# Mutations in a minibinder against Geminicoccus RuvX

A methionine on a β-strand of the Holliday junction resolvase RuvX from Geminicoccus offers a flexible, nonpolar foothold to a 63-residue, three-helix minibinder. Every structure here, and every gain or loss in binding, is a computational estimate rather than a measurement.

Target sequence: ATVALSIAMDLWSPAHEIGRSGQRAAKGARKLVATSIFRNHADFAATLPRRGGLLALDVSKRAIGLAGTDAERRMVTPLFTHPRKSWAHDRETLVQLVRKRATVALVVGWPLGLDDQEGQACDRVRNFLDLLVPVLNLPVLLQDERFTTGGVEAAIEAGDLPPPGKDGKIDHLAAALILDEALHHIGRPAVA

Starting design: SATEKFRELLRLVSEDGGGDPRIIREFLEFMIRMKRSGNPKEFELAIDIMSKIVERRIELQRR

The predicted pose of the binder on its target:
């Protein structure tokens, strides 16, 4: 509890913009700990190796939507929606996925309200990251979701899709949109 | 129709996605799962979303 609280405090401090909240990994990942969680795309991008896939997470109460890229970040693919159970089960799924895909960084949806206020959904993400960051020791970009999932939200409002989060079946599509938006801001190469 | 849109999306992924068979396989596995879900509106939404993503990625890759 004390360690988890310390990570949560780091996520709220000025260092959250630079990502120093990962200090709990006072082991071989000392540099990643110092710069682990970012809201700023350029700061996040500066941490990335030239190659390596990204993994996006759309964390809700009942599910985690997952999307990834290839190592050259050319293609964003929705992967699957993981139904949440215990932290131990969720952790194992994520650790195995990161390993299988050789993921170098995470993009996690940050569900701010339109008034820029953090509510229950942001608290859920924060609590989840408190547990995840020490385990993976990867840079994390918190990607603002307010305007990147609008197509899914419009389809739900029109009755074309069920509401999100109840069964989690479309959360991986949301994760793909989140990842695509993040890449648009950080992975855009010099255009010839 | 959704089938026509899917064929066009597949063409885009195959022609402009760099030709990596692992990327194409992963994309196809995802789309097959969405088709098997049995909800045609979810399948159509998946096509629409993936078309936008692929088009944005192709634009980025060309330059």

That methionine, target M75, initially meets binder V13, I23 and V54, one from each helix. Binder F30 and M50 rest on target P78, while helix 3 runs along target L173, A176 and L177 and pairs its R56 and R57 with target D180. Each variant is made from, and compared with, the working design, the best so far.

## G17->F + M34->R

Carrying G17->F + M34->R, the binder is predicted to be stronger than the starting design. In helix 1, G17 only grazes target R74, whereas F17 lies against both R74 and M75, and binder D16 gains a backbone hydrogen bond to target R74. Position 34 in helix 2 remains marginal, brushing target H172. Surface buried by the new ring is a plausible cause, though neither mutation is tested alone. Both are kept.

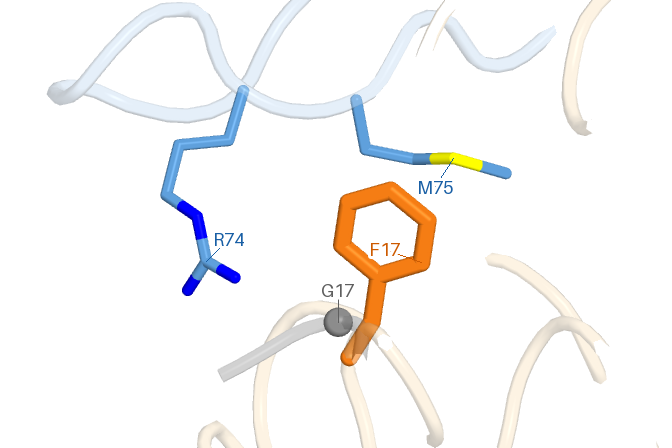
G17->F beside target R74 and M75, with the old side chain gray, the new one orange and target residues blue. These views use one predicted model apiece and draw its polar contacts as dashes; the text follows the consensus of the predictions, so the two can differ.

## E26->Q + I53->R + R57->M + L60->Y

The prediction for E26->Q + I53->R + R57->M + L60->Y is a large impairment. No reliable pose emerges, so only the old contacts offer clues. The variant removes the charges that pair E26 with target R101 and R57 with target D180, and puts arginine where I53 meets nonpolar target A176 and L177. L60 has little contact to lose.

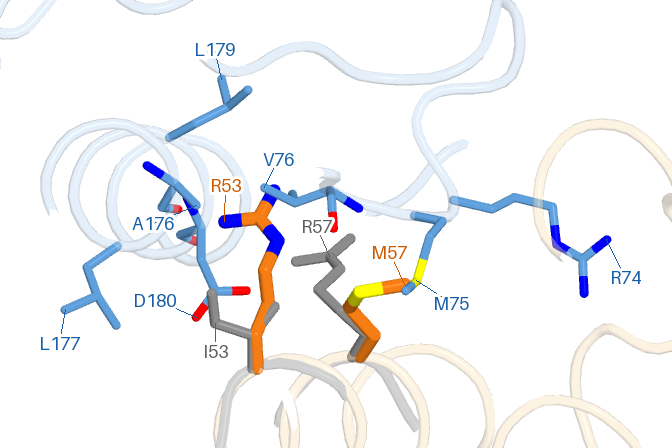
I53->R + R57->M laid onto the earlier pose, with target R74, M75, A176, L177 and D180.

## K35->A + M50->Y

Once K35->A + M50->Y is made, the binder is expected to grip far more loosely than the working design. In helix 3, M50 rests on target P78; Y50 keeps that contact and adds packing and a hydrogen bond with target T77. Position 35 makes no lasting contact either way. The contacts do not explain the loss.

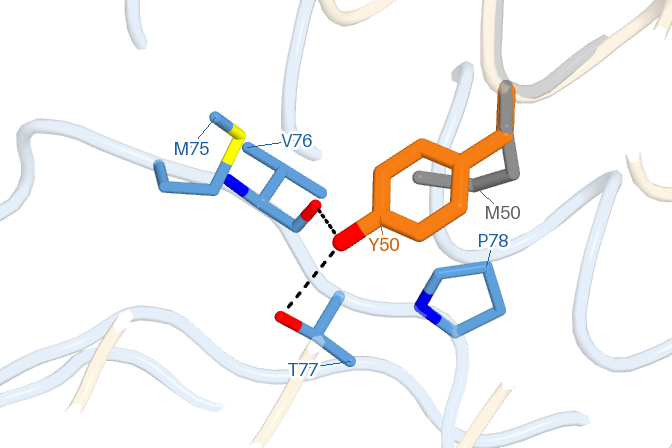
M50->Y beside target M75, V76, T77 and P78.

## A2->L + E26->V + F30->K + I32->L

Against the target, the A2->L + E26->V + F30->K + I32->L variant is predicted to perform far worse, and its placement is uncertain. Positions 2 and 32 lie off the interface, but F30 in helix 2 sits among target P78, H172 and L173. Lysine there would trade an aromatic face for a charge that is costly to bury, and V26 cannot pair with target R101. Either could contribute.

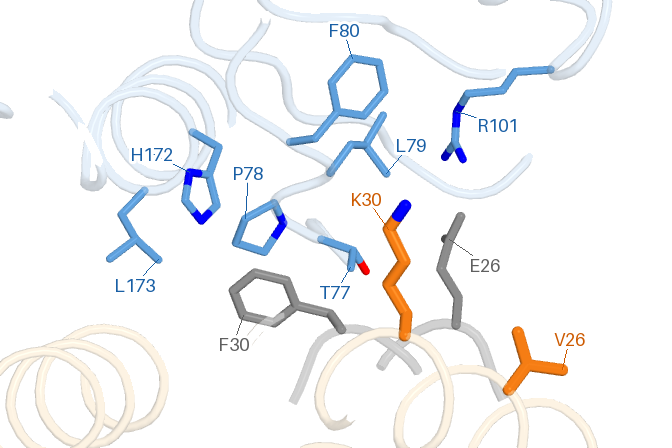
F30->K + E26->V laid onto the earlier pose, with target T77, P78, R101, H172 and L173.

## F17->N + E42->I + E55->R + R63->Q

With F17->N + E42->I + E55->R + R63->Q, the modelled binder is much weaker and has no dependable pose. Asparagine removes the ring covering target R74 and M75. Isoleucine removes an acid that lies against target K169, though also near the like-charged target D167. Binder E55 and R63 have no stable contacts, so suspicion falls mainly on the first two mutations.

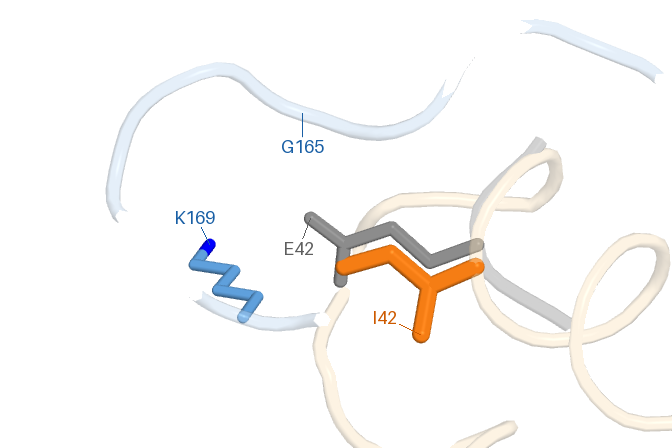
E42->I laid onto the earlier pose, with target G165 and K169.

## M50->Y + E59->A

For M50->Y + E59->A, the computed result is a severe impairment. E59 in helix 3 does not engage the target, whereas position 50 lies on target P78. A rigid ring may be harder to seat here than flexible methionine in this background, but no trustworthy pose is available to check.

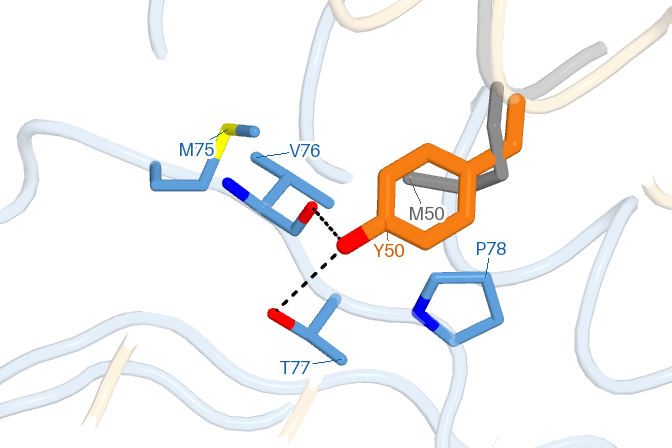
M50->Y with the target strand from M75 to P78.

## M31->D + M50->Y

After M31->D + M50->Y, the predicted grip is far looser, and the binding geometry is unresolved. The methionine on target P78 is again replaced. Binder M31 has no steady target partner, but aspartate is a poor helix former and might unsettle helix 2.

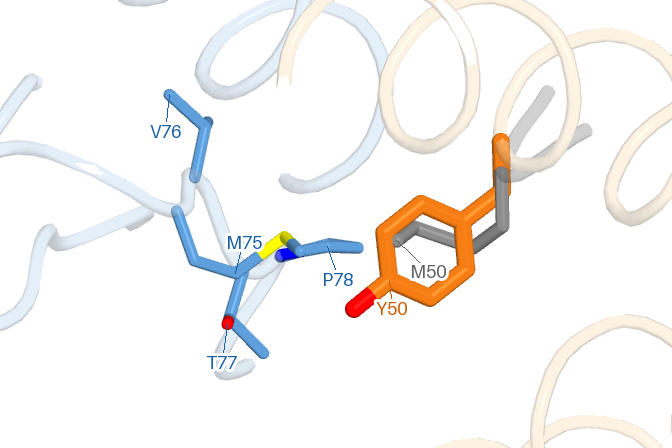
M50->Y near target V76, T77 and P78.

## I23->Y + R34->K + L45->M + D48->L

The I23->Y + R34->K + L45->M + D48->L variant is computed to perform far worse than the working design. In helix 2, Y23 gives up isoleucine's contact with target M75 and hydrogen-bonds to target R101 and the T69 backbone. K34 bonds to target H172 and the K169 backbone. In helix 3, M45 keeps target L161 but loses L173, and position 48 stays off the interface.

The new polar bonds may not repay the lost nonpolar packing, although binder V13 and F27 do pick up contact with target M75.

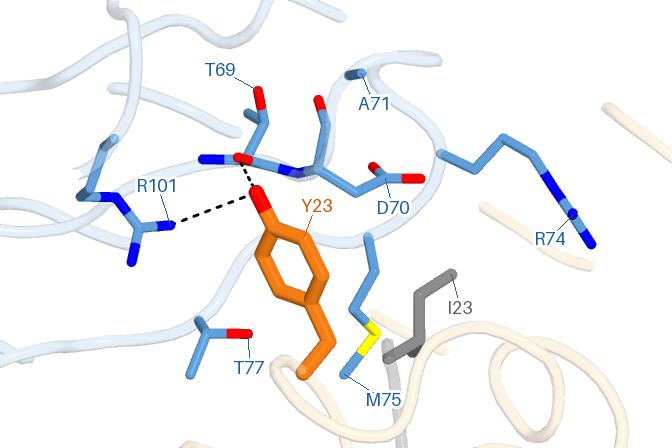
I23->Y among target T69, D70, M75 and R101.

## F30->M + E44->N

Carrying F30->M + E44->N, the binder is expected to be much weaker, and it cannot be placed with confidence. Methionine is nonpolar but may lack the broad face with which F30 spans target P78, H172 and L173. Binder E44 has no regular contact, though asparagine could destabilize helix 3.

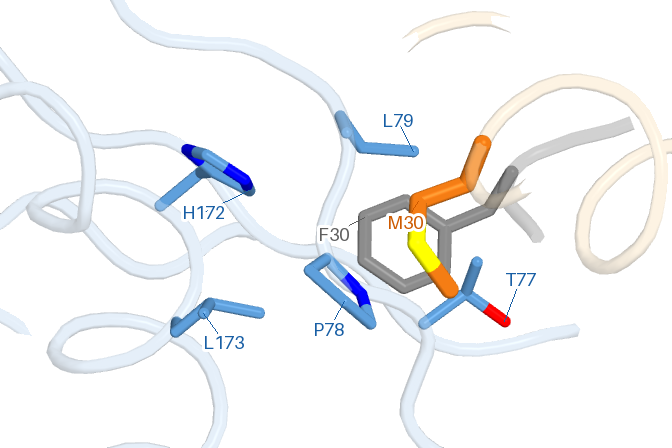
F30->M among target P78, H172 and L173.

## F27->V + M50->Y

F27->V + M50->Y brings a large predicted impairment, with no settled pose. F27 in helix 2 only skims target M75 and T77, while M50 lies on target P78. One side chain shrinks as the other grows, and their effects cannot be separated.

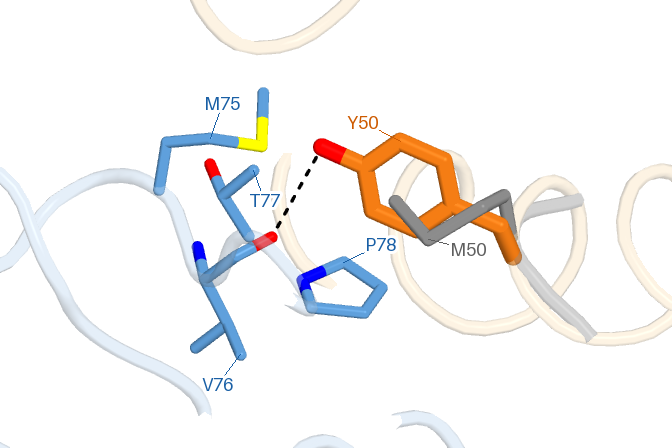
M50->Y alongside target M75 through P78.

## D20->V + E42->K

Once D20->V + E42->K is made, the modelled hold is far looser and the pose doubtful. Replacing loop residue D20 removes a charge near the like-charged target D70, but valine may suit the loop poorly. K42 would also bring a positive charge beside target K169. The working design still carries only G17->F + M34->R.

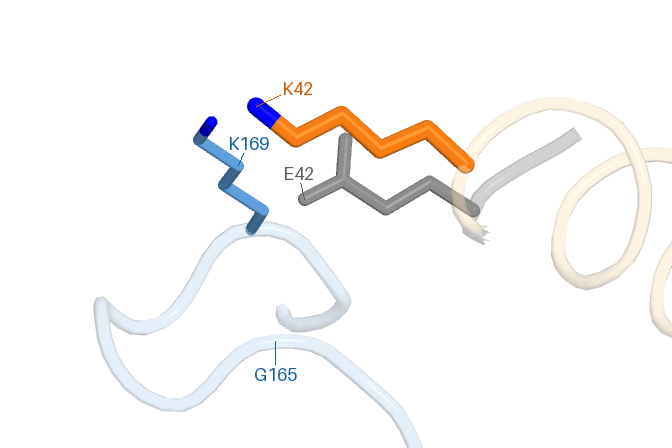
E42->K laid onto the earlier pose, with target G165 and K169.

## R34->E + K35->A + M50->Y + L60->E

Against the target, the R34->E + K35->A + M50->Y + L60->E variant is predicted to perform better. Where R34 and L60 merely brush target H172 and H184, respectively, the glutamates form hydrogen bonds. Y50 extends methionine's contact with target P78 to V76 and T77, and bonds to the V76 backbone. A35 stays off the interface.

Because K35->A + M50->Y alone fares far worse, the two glutamates together account for the reversal, perhaps by anchoring the binder so that the tyrosine fits. Their separate shares are unknown. All four mutations are kept.

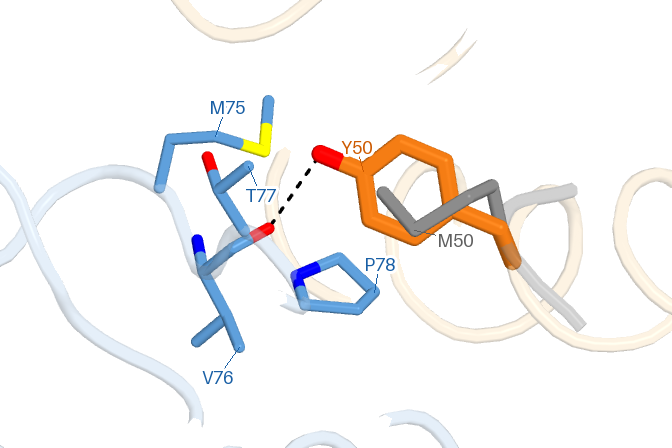
M50->Y next to target M75, V76, T77 and P78.

## D16->Q + F17->D

With D16->Q + F17->D, the binder is predicted to be far weaker than the new working design. D17 forms a salt bridge with target R74 but loses the ring's contact with M75. Q16 reaches target M75 but lacks aspartate's backbone hydrogen bond to R74. An exposed ion pair seems a poor substitute for the earlier arrangement.

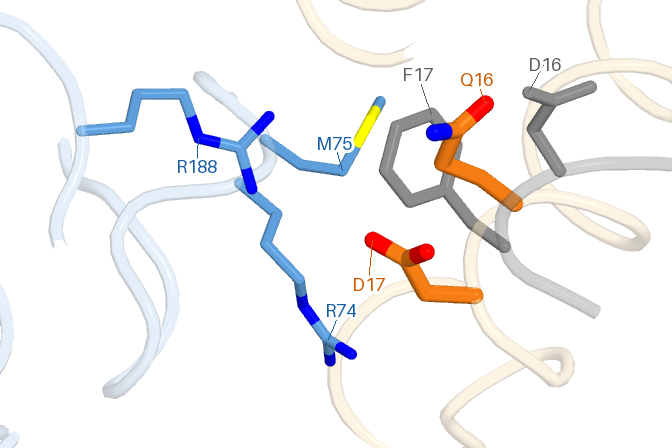
F17->D + D16->Q with target R74, M75 and R188.

## F17->W + R56->E

The estimate for F17->W + R56->E is a major impairment, without a credible pose. R56 in helix 3 forms salt bridges with target D180 and E181, so glutamate would probably turn attraction into repulsion. Tryptophan may also fit less well than phenylalanine over target R74 and M75.

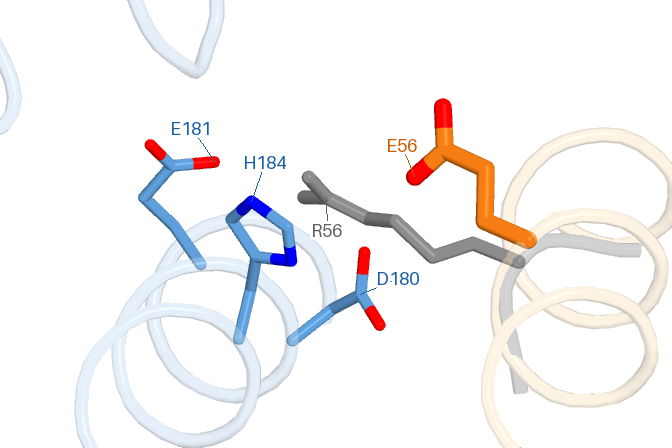
R56->E laid onto the earlier pose, with target D180, E181 and H184.

## R11->D + F27->V

Once R11->D + F27->V is made, the binder is expected to grip more tightly than the working design. Position 11 in helix 1 has no persistent target contact before or after. F27 has none in this background, and V27 only grazes target T77, so the contacts leave the gain unexplained. Both mutations are kept.

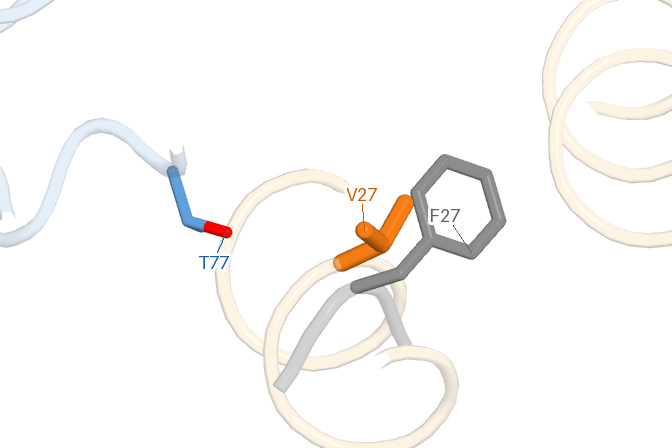
F27->V beside target T77.

## R11->D + G17->F + F27->V + M34->E + K35->A + M50->Y + L60->E

The best design overall carries these mutations relative to the start. It is predicted to bind far better than the starting design, with a confidently modelled interface.

Final sequence: SATEKFRELLDLVSEDFGGDPRIIREVLEFMIREARSGNPKEFELAIDIYSKIVERRIEEQRR

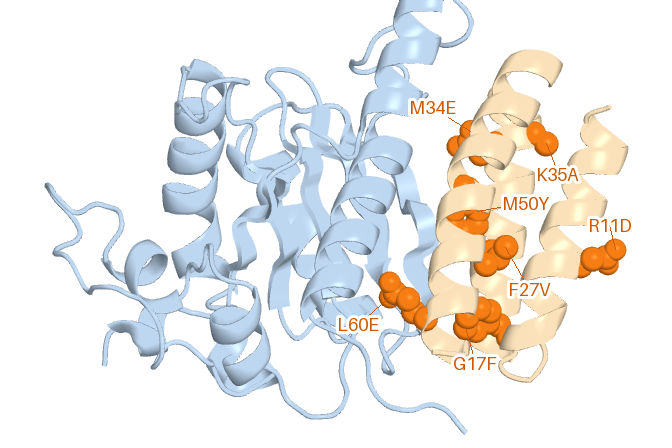
The whole final complex, with the target pale blue, the binder pale orange and side chains that differ from the start as orange spheres.

## What the predictions favor

The predictions favor a nonpolar core: binder F17, I23 and V54 around target M75, an aromatic F30 across target P78, H172 and L173, and aliphatic L45, I49 and I53 along target L161, A176 and L177. Around it they favor complementary charges, with binder E26 facing target R101, E42 facing target K169, and R56 and R57 at the acidic patch of target D180 and E181.

Tyrosine at binder position 50 is favored only alongside E34 and E60, which reach target H172 and H184, so a mutation from a losing variant can still belong in a better combination. Variants that put charge into the core, reverse the paired charges or remove the rings at 17 and 30 are all disfavored, although each carries other mutations too. Extra hydrogen bonds alone do not ensure a better prediction.